Fitting a nanobody to a helical patch on a DUF721 protein

The problem at this site is that greasy and charged side chains sit close together. The target, a DUF721 domain-containing protein from a Planctomycetota bacterium, presents helices and a short loop in which leucines and phenylalanines lie among acidic and basic residues. A binder has to cover the nonpolar surface without burying a charge that has no partner.

Target sequence: MEHIGRYLRRVVRRQRRQDIAQGILEDLLEKENIHANVTSLRGETLYLAVATQQERSLLEGFFKERLLTALREGGLMVAEIRVRVRRKR

Starting nanobody (VHH): QVQLVESVGGLVQPGDSLRLSCAASGPTASIHSMAWFRQVPGKEREFVSHINRDGSPYYADSVEGRFTISRDSAKRTVYLQMNTLAPEDTAAYYCAADYYSFGSSRRERWSTSWGQGTLVTVSS

Predicted complex (target, then binder):
Amino acid sequence: MEHIGRYLRRVVRRQRRQDIAQGILEDLLEKENIHANVTSLRGETLYLAVATQQERSLLEGFFKERLLTALREGGLMVAEIRVRVRRKR
Amino acid sequence: QVQLVESVGGLVQPGDSLRLSCAASGPTASIHSMAWFRQVPGKEREFVSHINRDGSPYYADSVEGRFTISRDSAKRTVYLQMNTLAPEDTAAYYCAADYYSFGSSRRERWSTSWGQGTLVTVSS
């Protein structure tokens, strides 16, 4: 019972932090016309998915400090950002 | 607004070197990152290199070991030393800066400025 409760509270906390991160990203990237989805926030690593390699390059490099700064100001202790391109069939 | 002025590019032979510069003006103290990008017509704009406020450089895999980014922080100028140039390096090169512009909005005011671009051609 307590072990299950601790697990469920962890899952809910992770999802809430991911939702906060998603909102921050949307605010920061709207005018850049970049749509990034948070896929996971594990430890200090934020995982993102984007549509194109150009978007990946921009987020992993040039906008990295913008993202890390805004996430920290939003209370998320993120040290690393990993971006993948969404696969299309 | 941060304004960026790029050096003239050039036409060079394979194996040659070329150095680009980009001078920033305006509220340059608010710049968090300066970078070089390149674009071949019909292809996506490609990240080349960036340099953080603390001077830490980062490179795309395709240029690591051949290109060097550096900065003269006193003049807010970023440089791209391009060595061992090959025909695949032919592109329009753009300087970019990402910076915080203070404003009255409750949202953060992050902005990106771009240079006009400069053509580097490496003949085959």

Numbering is sequential along each chain and follows no antibody scheme. All structures and outcomes here are computed predictions, and none has been checked by experiment.

At the start, the binder's Ala35, Phe37, Ala96, Asp98 and Thr112 surround the target's Phe62. Binder CDR3 residues also form salt bridges, Asp98 with target Arg66 and Arg107 with target Glu30. Each design below makes one replacement in the binder and is compared with the incumbent, the best design up to that point.

1. N52S ranks far lower than the starting design. Asn52, in CDR2, rests against the target's Glu65, and with serine the complex has no reliable predicted pose. Serine is shorter and lacks the amide, which may matter at the interface or within the binder's own loop.

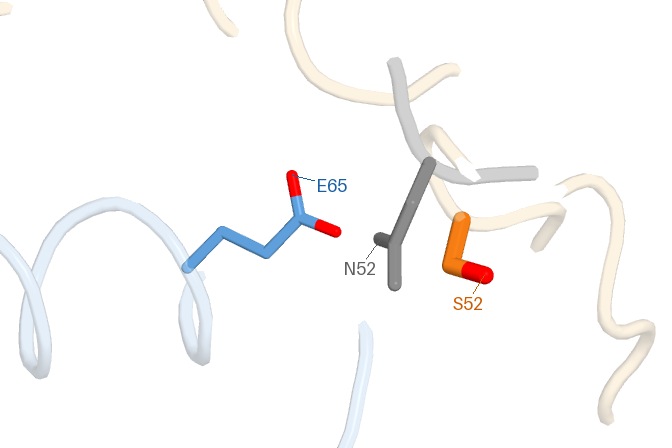
N52S near target Glu65, with the old side chain in gray, the new one in orange and target residues in blue. In every panel, a dashed line is a polar contact in that particular model; the text follows the consensus of the predictions, so the two can differ.

2. D98E also ranks far lower. Asp98 lies against the target's Phe62 and Phe63 while pairing with its Arg66, whereas the glutamate variant cannot be placed with confidence. The charge is unchanged, so the likely trouble is geometry: an extra methylene moves the carboxylate in a space with little slack.

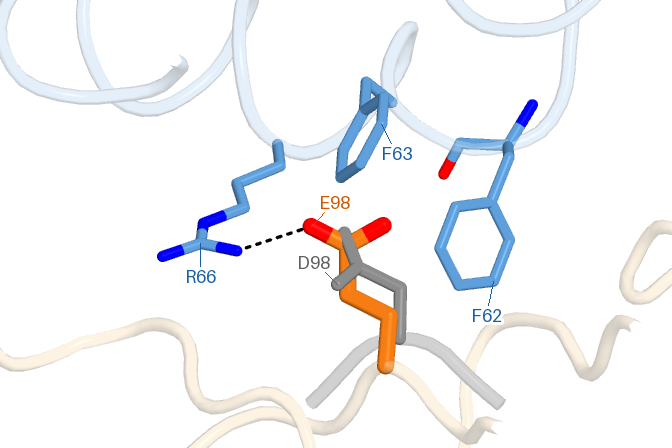
D98E with target Phe62, Phe63 and Arg66.

3. A97W leaves the ranking about level, and Ala97 stays. This CDR3 position only grazes the target's Phe62 with either residue, suggesting that the added bulk points away from the interface. Binder Ser33 gains a hydrogen bond to the Phe62 backbone, with no clear benefit.

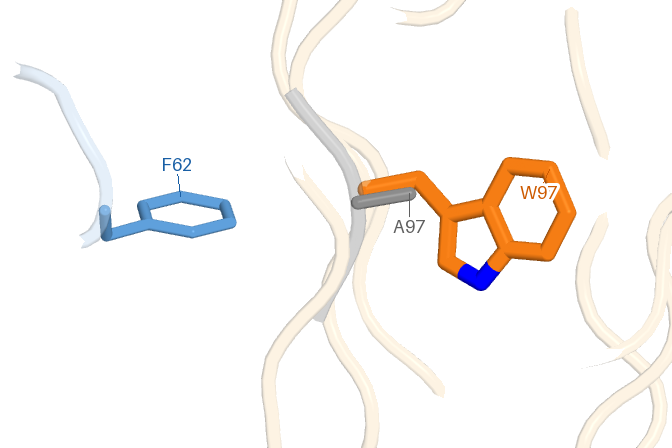
A97W and target Phe62.

4. With W110Q, the design ranks far lower. Trp110, in CDR3, covers the target's Leu28, Arg66 and Thr69 and makes a backbone hydrogen bond to its Lys31. Glutamine gives no dependable pose, probably because a flexible polar chain cannot replace a broad ring against leucine and the aliphatic part of arginine.

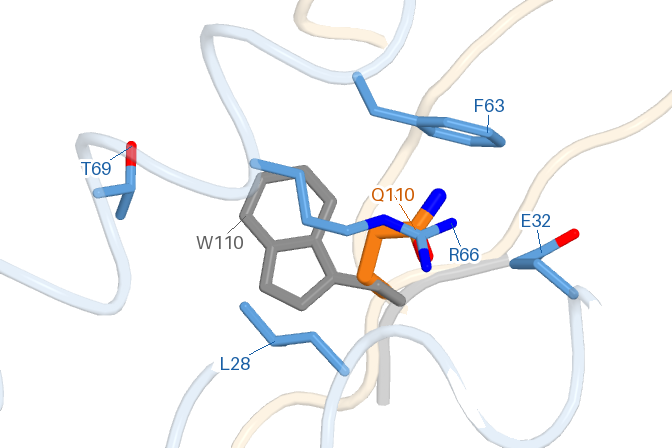
W110Q laid onto the earlier design's pose, with target Leu28, Glu32, Phe63, Arg66 and Thr69.

5. S33F falls far below the incumbent. Ser33, in CDR1, makes only glancing contact with the target's Phe62, and with phenylalanine the binder's placement becomes uncertain. A ring beside Phe62 might seem a natural match, but there is plausibly no room for it.

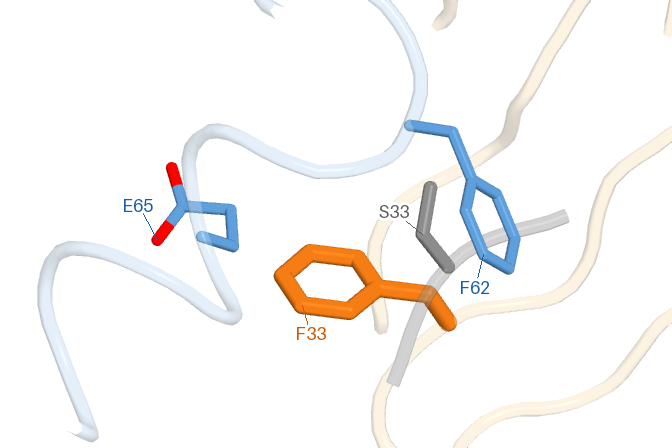
S33F with target Phe62 and Glu65.

6. A97K ranks lower. Ala97 scarcely meets the target's Phe62, yet lysine leaves no trustworthy pose. Since tryptophan is tolerated here, size alone is an unlikely cause. The positive charge may be unwelcome at the base of CDR3, though the contacts do not settle this.

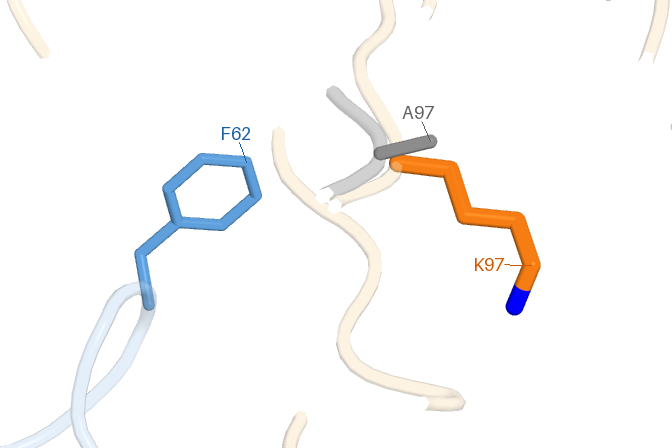
A97K and target Phe62.

7. W110F ranks higher and becomes the incumbent. Phenylalanine keeps the packing against the target's Leu28, Arg66 and Thr69 and adds its Ala70, while the backbone hydrogen bond to Lys31 disappears. The smaller ring may seat more comfortably between the helices, and the indole NH appears dispensable.

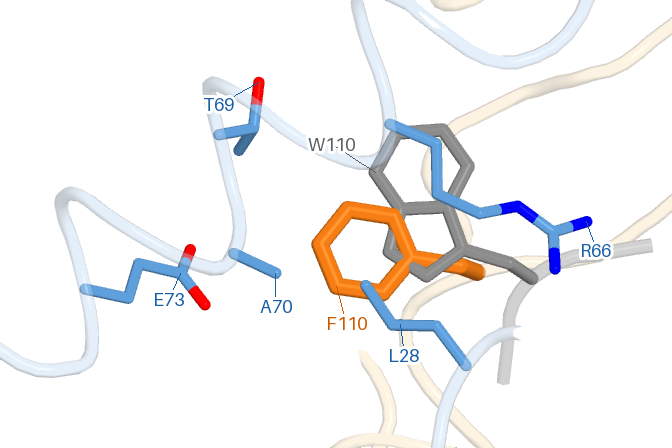
W110F with target Leu28, Arg66, Thr69, Ala70 and Glu73.

8. T112I ranks far lower than the new incumbent. Thr112, in CDR3, both touches the target's Phe62 and hydrogen-bonds to its Arg66, and no convincing pose survives the replacement. Isoleucine keeps the branched shape but is larger and has no hydroxyl, so a lost hydrogen bond, crowding or both could be responsible.

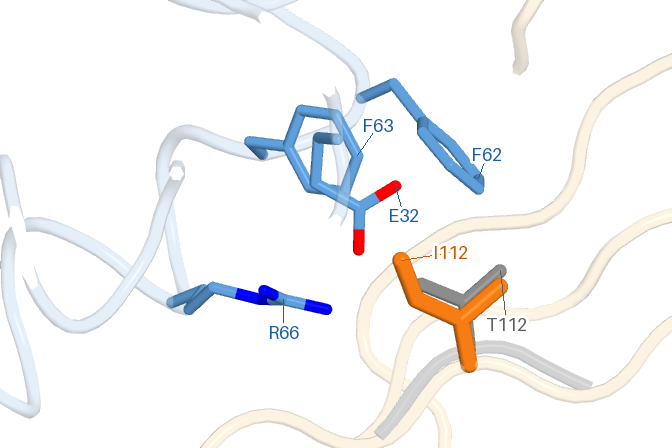
T112I laid onto the earlier design's pose, with target Glu32, Phe62, Phe63 and Arg66.

9. F110I drops the design far down the ranking. Phe110 lies across the target's Leu28, Arg66, Thr69 and Ala70, but the isoleucine variant has no well-defined placement. Being hydrophobic is apparently not enough. The two residues that have worked here are both flat and aromatic.

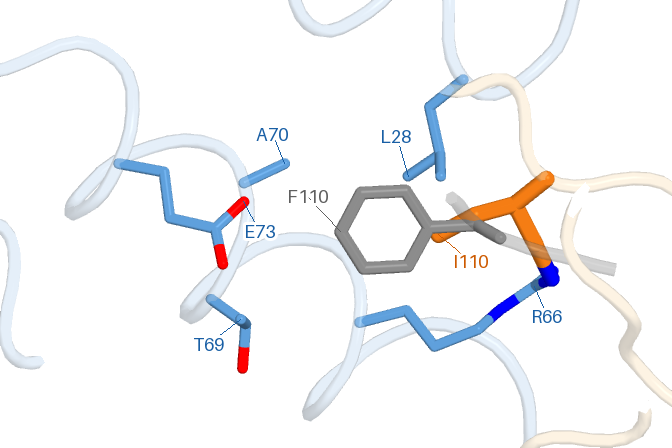
F110I with target Leu28, Arg66, Thr69, Ala70 and Glu73.

10. S33Y ranks far lower. In this incumbent, Ser33 sits against the target's Phe62 and hydrogen-bonds to its backbone. Tyrosine yields no reliable pose. It does offer a hydroxyl, but much farther from the main chain, and it probably meets the same crowding as phenylalanine.

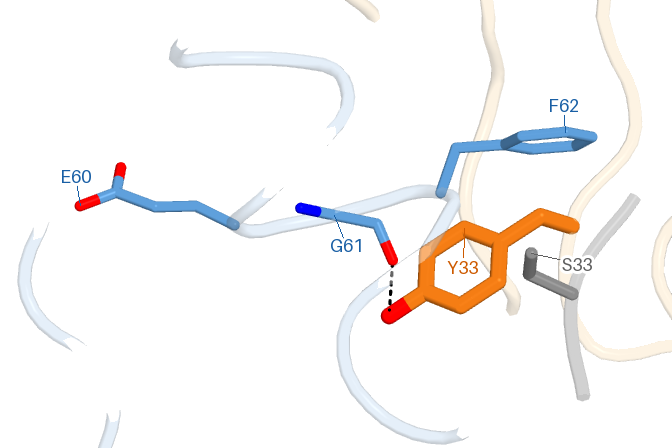
S33Y with target Glu60, Gly61 and Phe62.

11. For A35R the result is a far lower rank. Ala35, in CDR1, packs directly against the target's Phe62, and the arginine variant cannot be docked with any certainty. A methyl group leaves space for the target's ring, whereas arginine would presumably fill that space and bring a charge into nonpolar surroundings.

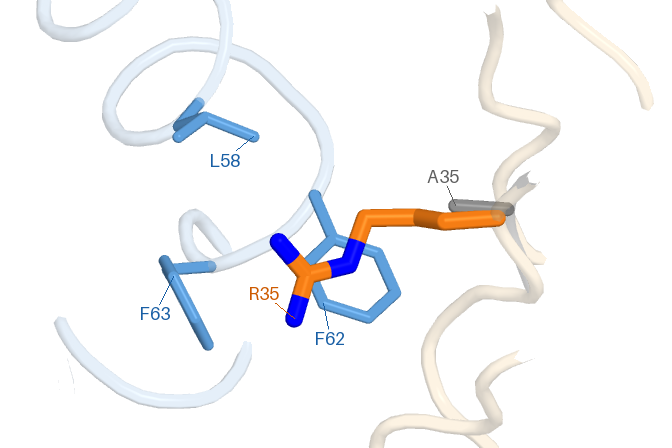
A35R laid onto the earlier design's pose, with target Leu58, Phe62 and Phe63.

12. H32N ranks higher and is carried forward alongside W110F. Both histidine and asparagine at this CDR1 position lie against the target's Glu65. Elsewhere, binder Arg106 gains contact with target Asp27, and binder Phe110 loses its contact with Ala70. The smaller polar residue may let the binder settle slightly differently, but the local contacts do not explain the gain.

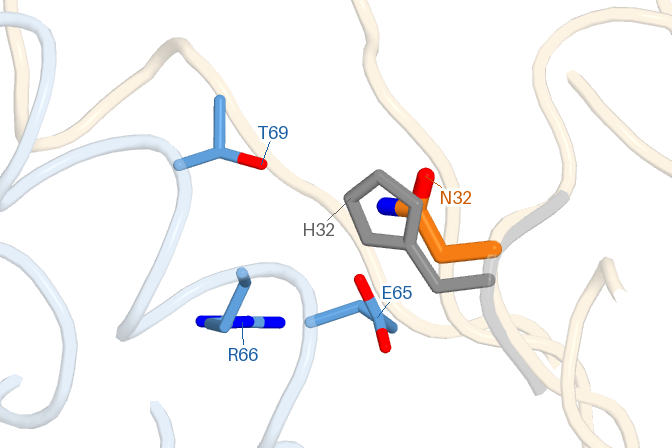
H32N with target Glu65, Arg66 and Thr69.

13. E108P ranks far lower. Glu108, in CDR3, only brushes the target's Lys31. Proline instead meets target Glu73, and binder Thr112 gains a hydrogen bond to target Glu32. However, binder Arg106 loses its packing on the target's Ile24 and Asp27, along with the salt bridge to Asp27. Proline restricts the backbone, so it probably reshapes the loop at the expense of more valuable contacts.

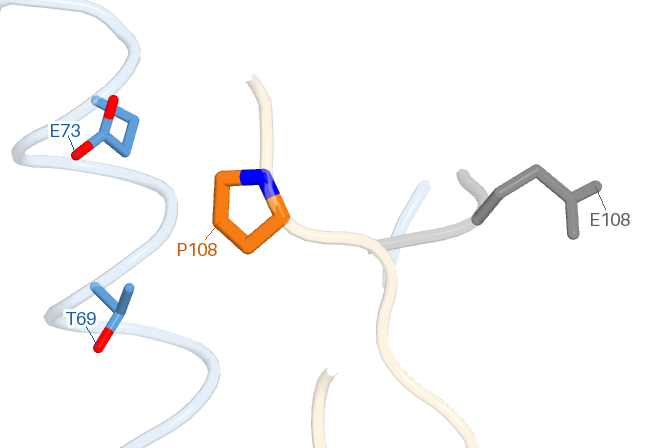
E108P with target Thr69 and Glu73, the old binder laid onto the new pose.

14. N52S, repeated on the current incumbent, again ranks far lower. By now Asn52 has no consistent contact with the target, and serine only skims the target's Glu65. Direct contacts therefore cannot account for the drop. One possibility that fits both attempts is that asparagine supports the shape of CDR2.

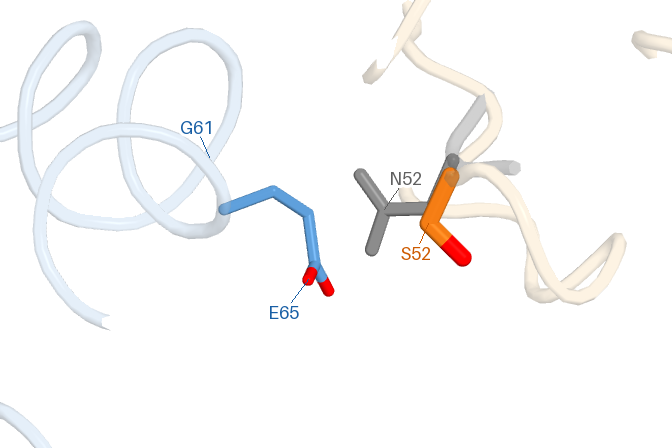
N52S with target Gly61 and Glu65.

15. Y58G ranks higher, joining W110F and H32N in the incumbent. Neither tyrosine nor glycine at this CDR2 position keeps a regular contact with the target. The visible change is at the binder's framework residue Phe47, which gains a backbone hydrogen bond to target Gln54. Removing the ring may let this side of the nanobody approach more closely, an indirect effect that remains an inference.

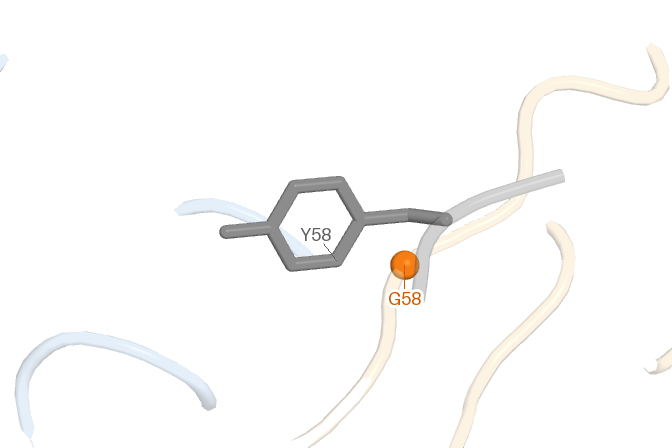
Y58G, with no target residue close enough to be drawn.

16. M34L makes no real difference to the rank, so Met34 is kept. Both residues are only marginally in touch with the target's Phe62. This CDR1 position usually faces the nanobody core, where exchanging hydrophobic side chains of similar size could easily leave the interface undisturbed.

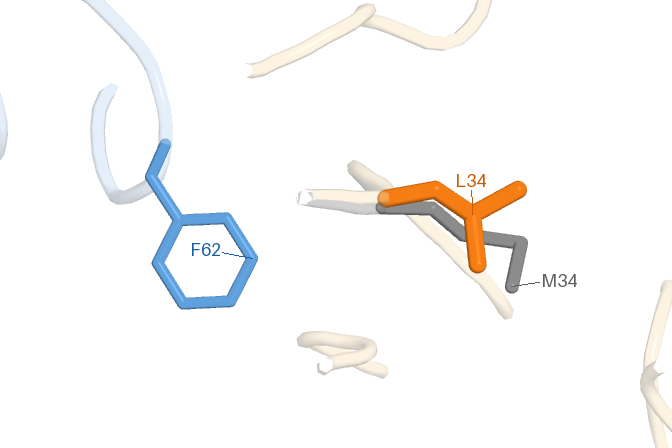
M34L and target Phe62.

17. D98Y lands far below the incumbent. Asp98 still contacts the target's Phe62 and Phe63 and pairs with its Arg66, while tyrosine leaves the pose unresolved. A ring could in principle pack against those phenylalanines, but it adds bulk and gives up the charge. Together with D98E, this suggests a need for a short acidic side chain.

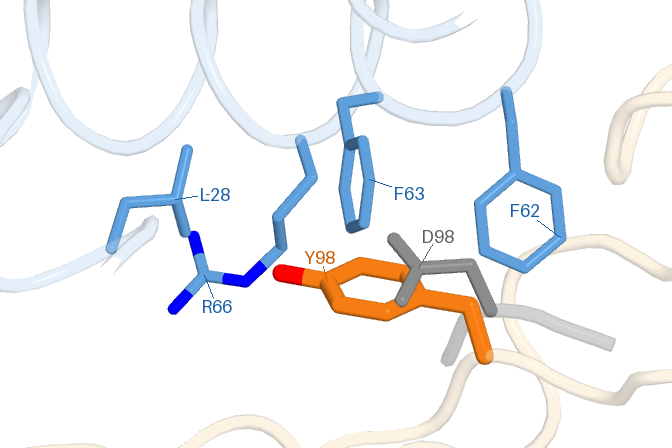
D98Y with target Leu28, Phe62, Phe63 and Arg66.

18. F110D ranks far lower. Aspartate keeps contact with the target's Arg66, without forming a salt bridge, and gives up Leu28 and Thr69. Binder Tyr100 also loses its packing on target Thr69 and its hydrogen bond to Glu73, and binder Arg106 leaves target Ile24. A hydrogen bond from binder Ser33 to the target's Phe62 backbone appears but does not compensate. The ring at 110 seems to help hold the surrounding CDR3 contacts in place.

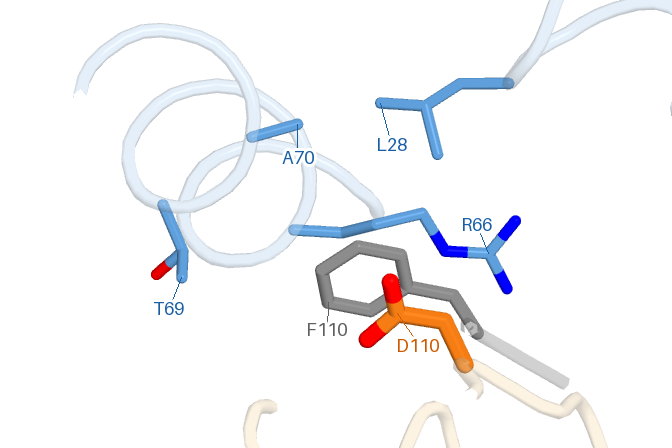
F110D with target Leu28, Arg66, Thr69 and Ala70.

19. S33M ranks far lower as well. Ser33 is packed against the target's Phe62, and methionine produces no credible pose. A flexible chain thus fares like the two rigid rings, which points to limited space as the common cause.

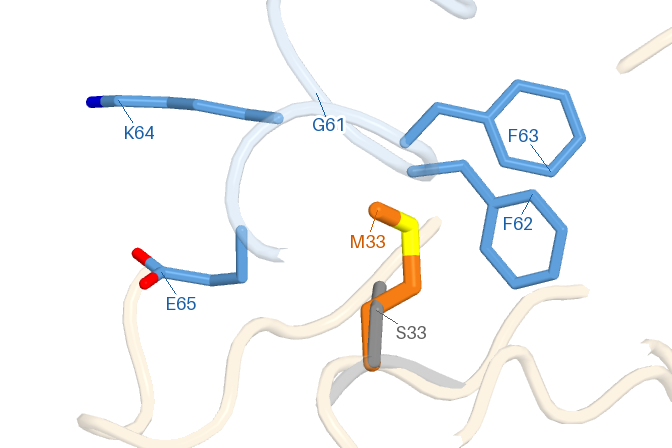
S33M laid onto the earlier design's pose, with target Gly61, Phe62, Phe63, Lys64 and Glu65.

The best design overall is the one from design 15, carrying H32N/Y58G/W110F. It ranks far higher than the starting nanobody, and its interface is predicted with confidence.

Final sequence: QVQLVESVGGLVQPGDSLRLSCAASGPTASINSMAWFRQVPGKEREFVSHINRDGSPGYADSVEGRFTISRDSAKRTVYLQMNTLAPEDTAAYYCAADYYSFGSSRRERFSTSWGQGTLVTVSS

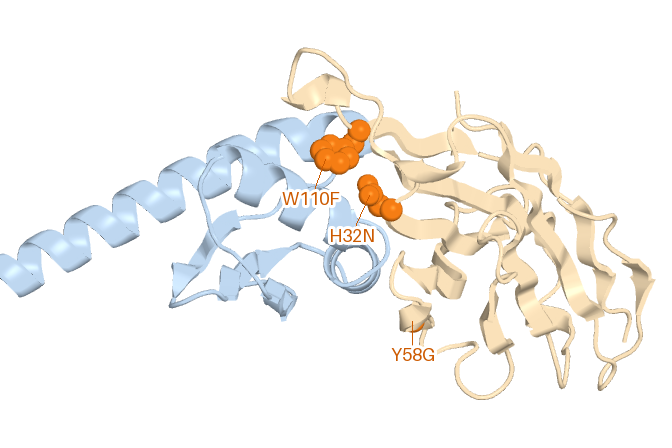
The whole final complex, with the target in pale blue, the binder in pale orange and side chains that differ from the start as orange spheres.

For this target, the predictions favor a close-fitting pocket around its Phe62, formed by the binder's Ser33, Ala35, Phe37, His50, Ala96, Asp98 and Thr112. Small side chains are preferred at 33 and 35. The target's Arg66 is best served by aspartate at binder position 98 and threonine at 112. Position 110 calls for an aromatic ring over target Leu28, Arg66 and Thr69, with phenylalanine ahead of tryptophan.

Around that center, binder Arg106, Arg107 and Arg109 pair with target Asp27, Glu30 and Glu73 respectively, and binder Tyr100 also hydrogen-bonds to Glu73. On the framework side, binder Arg45 and Phe47 make backbone hydrogen bonds to target Gln54. None of these positions was varied, so their roles rest on the modelled contacts. The predictions also prefer asparagine at binder positions 32 and 52 and glycine at 58, for reasons that seem indirect.

The replacements to avoid, by the same predictions, are bulky residues at 33, arginine at 35, anything longer than aspartate at 98, non-aromatic residues at 110 and isoleucine at 112. Serine at 52, lysine at 97 and proline at 108 are also disfavored, even though those positions need make little direct contact with the target.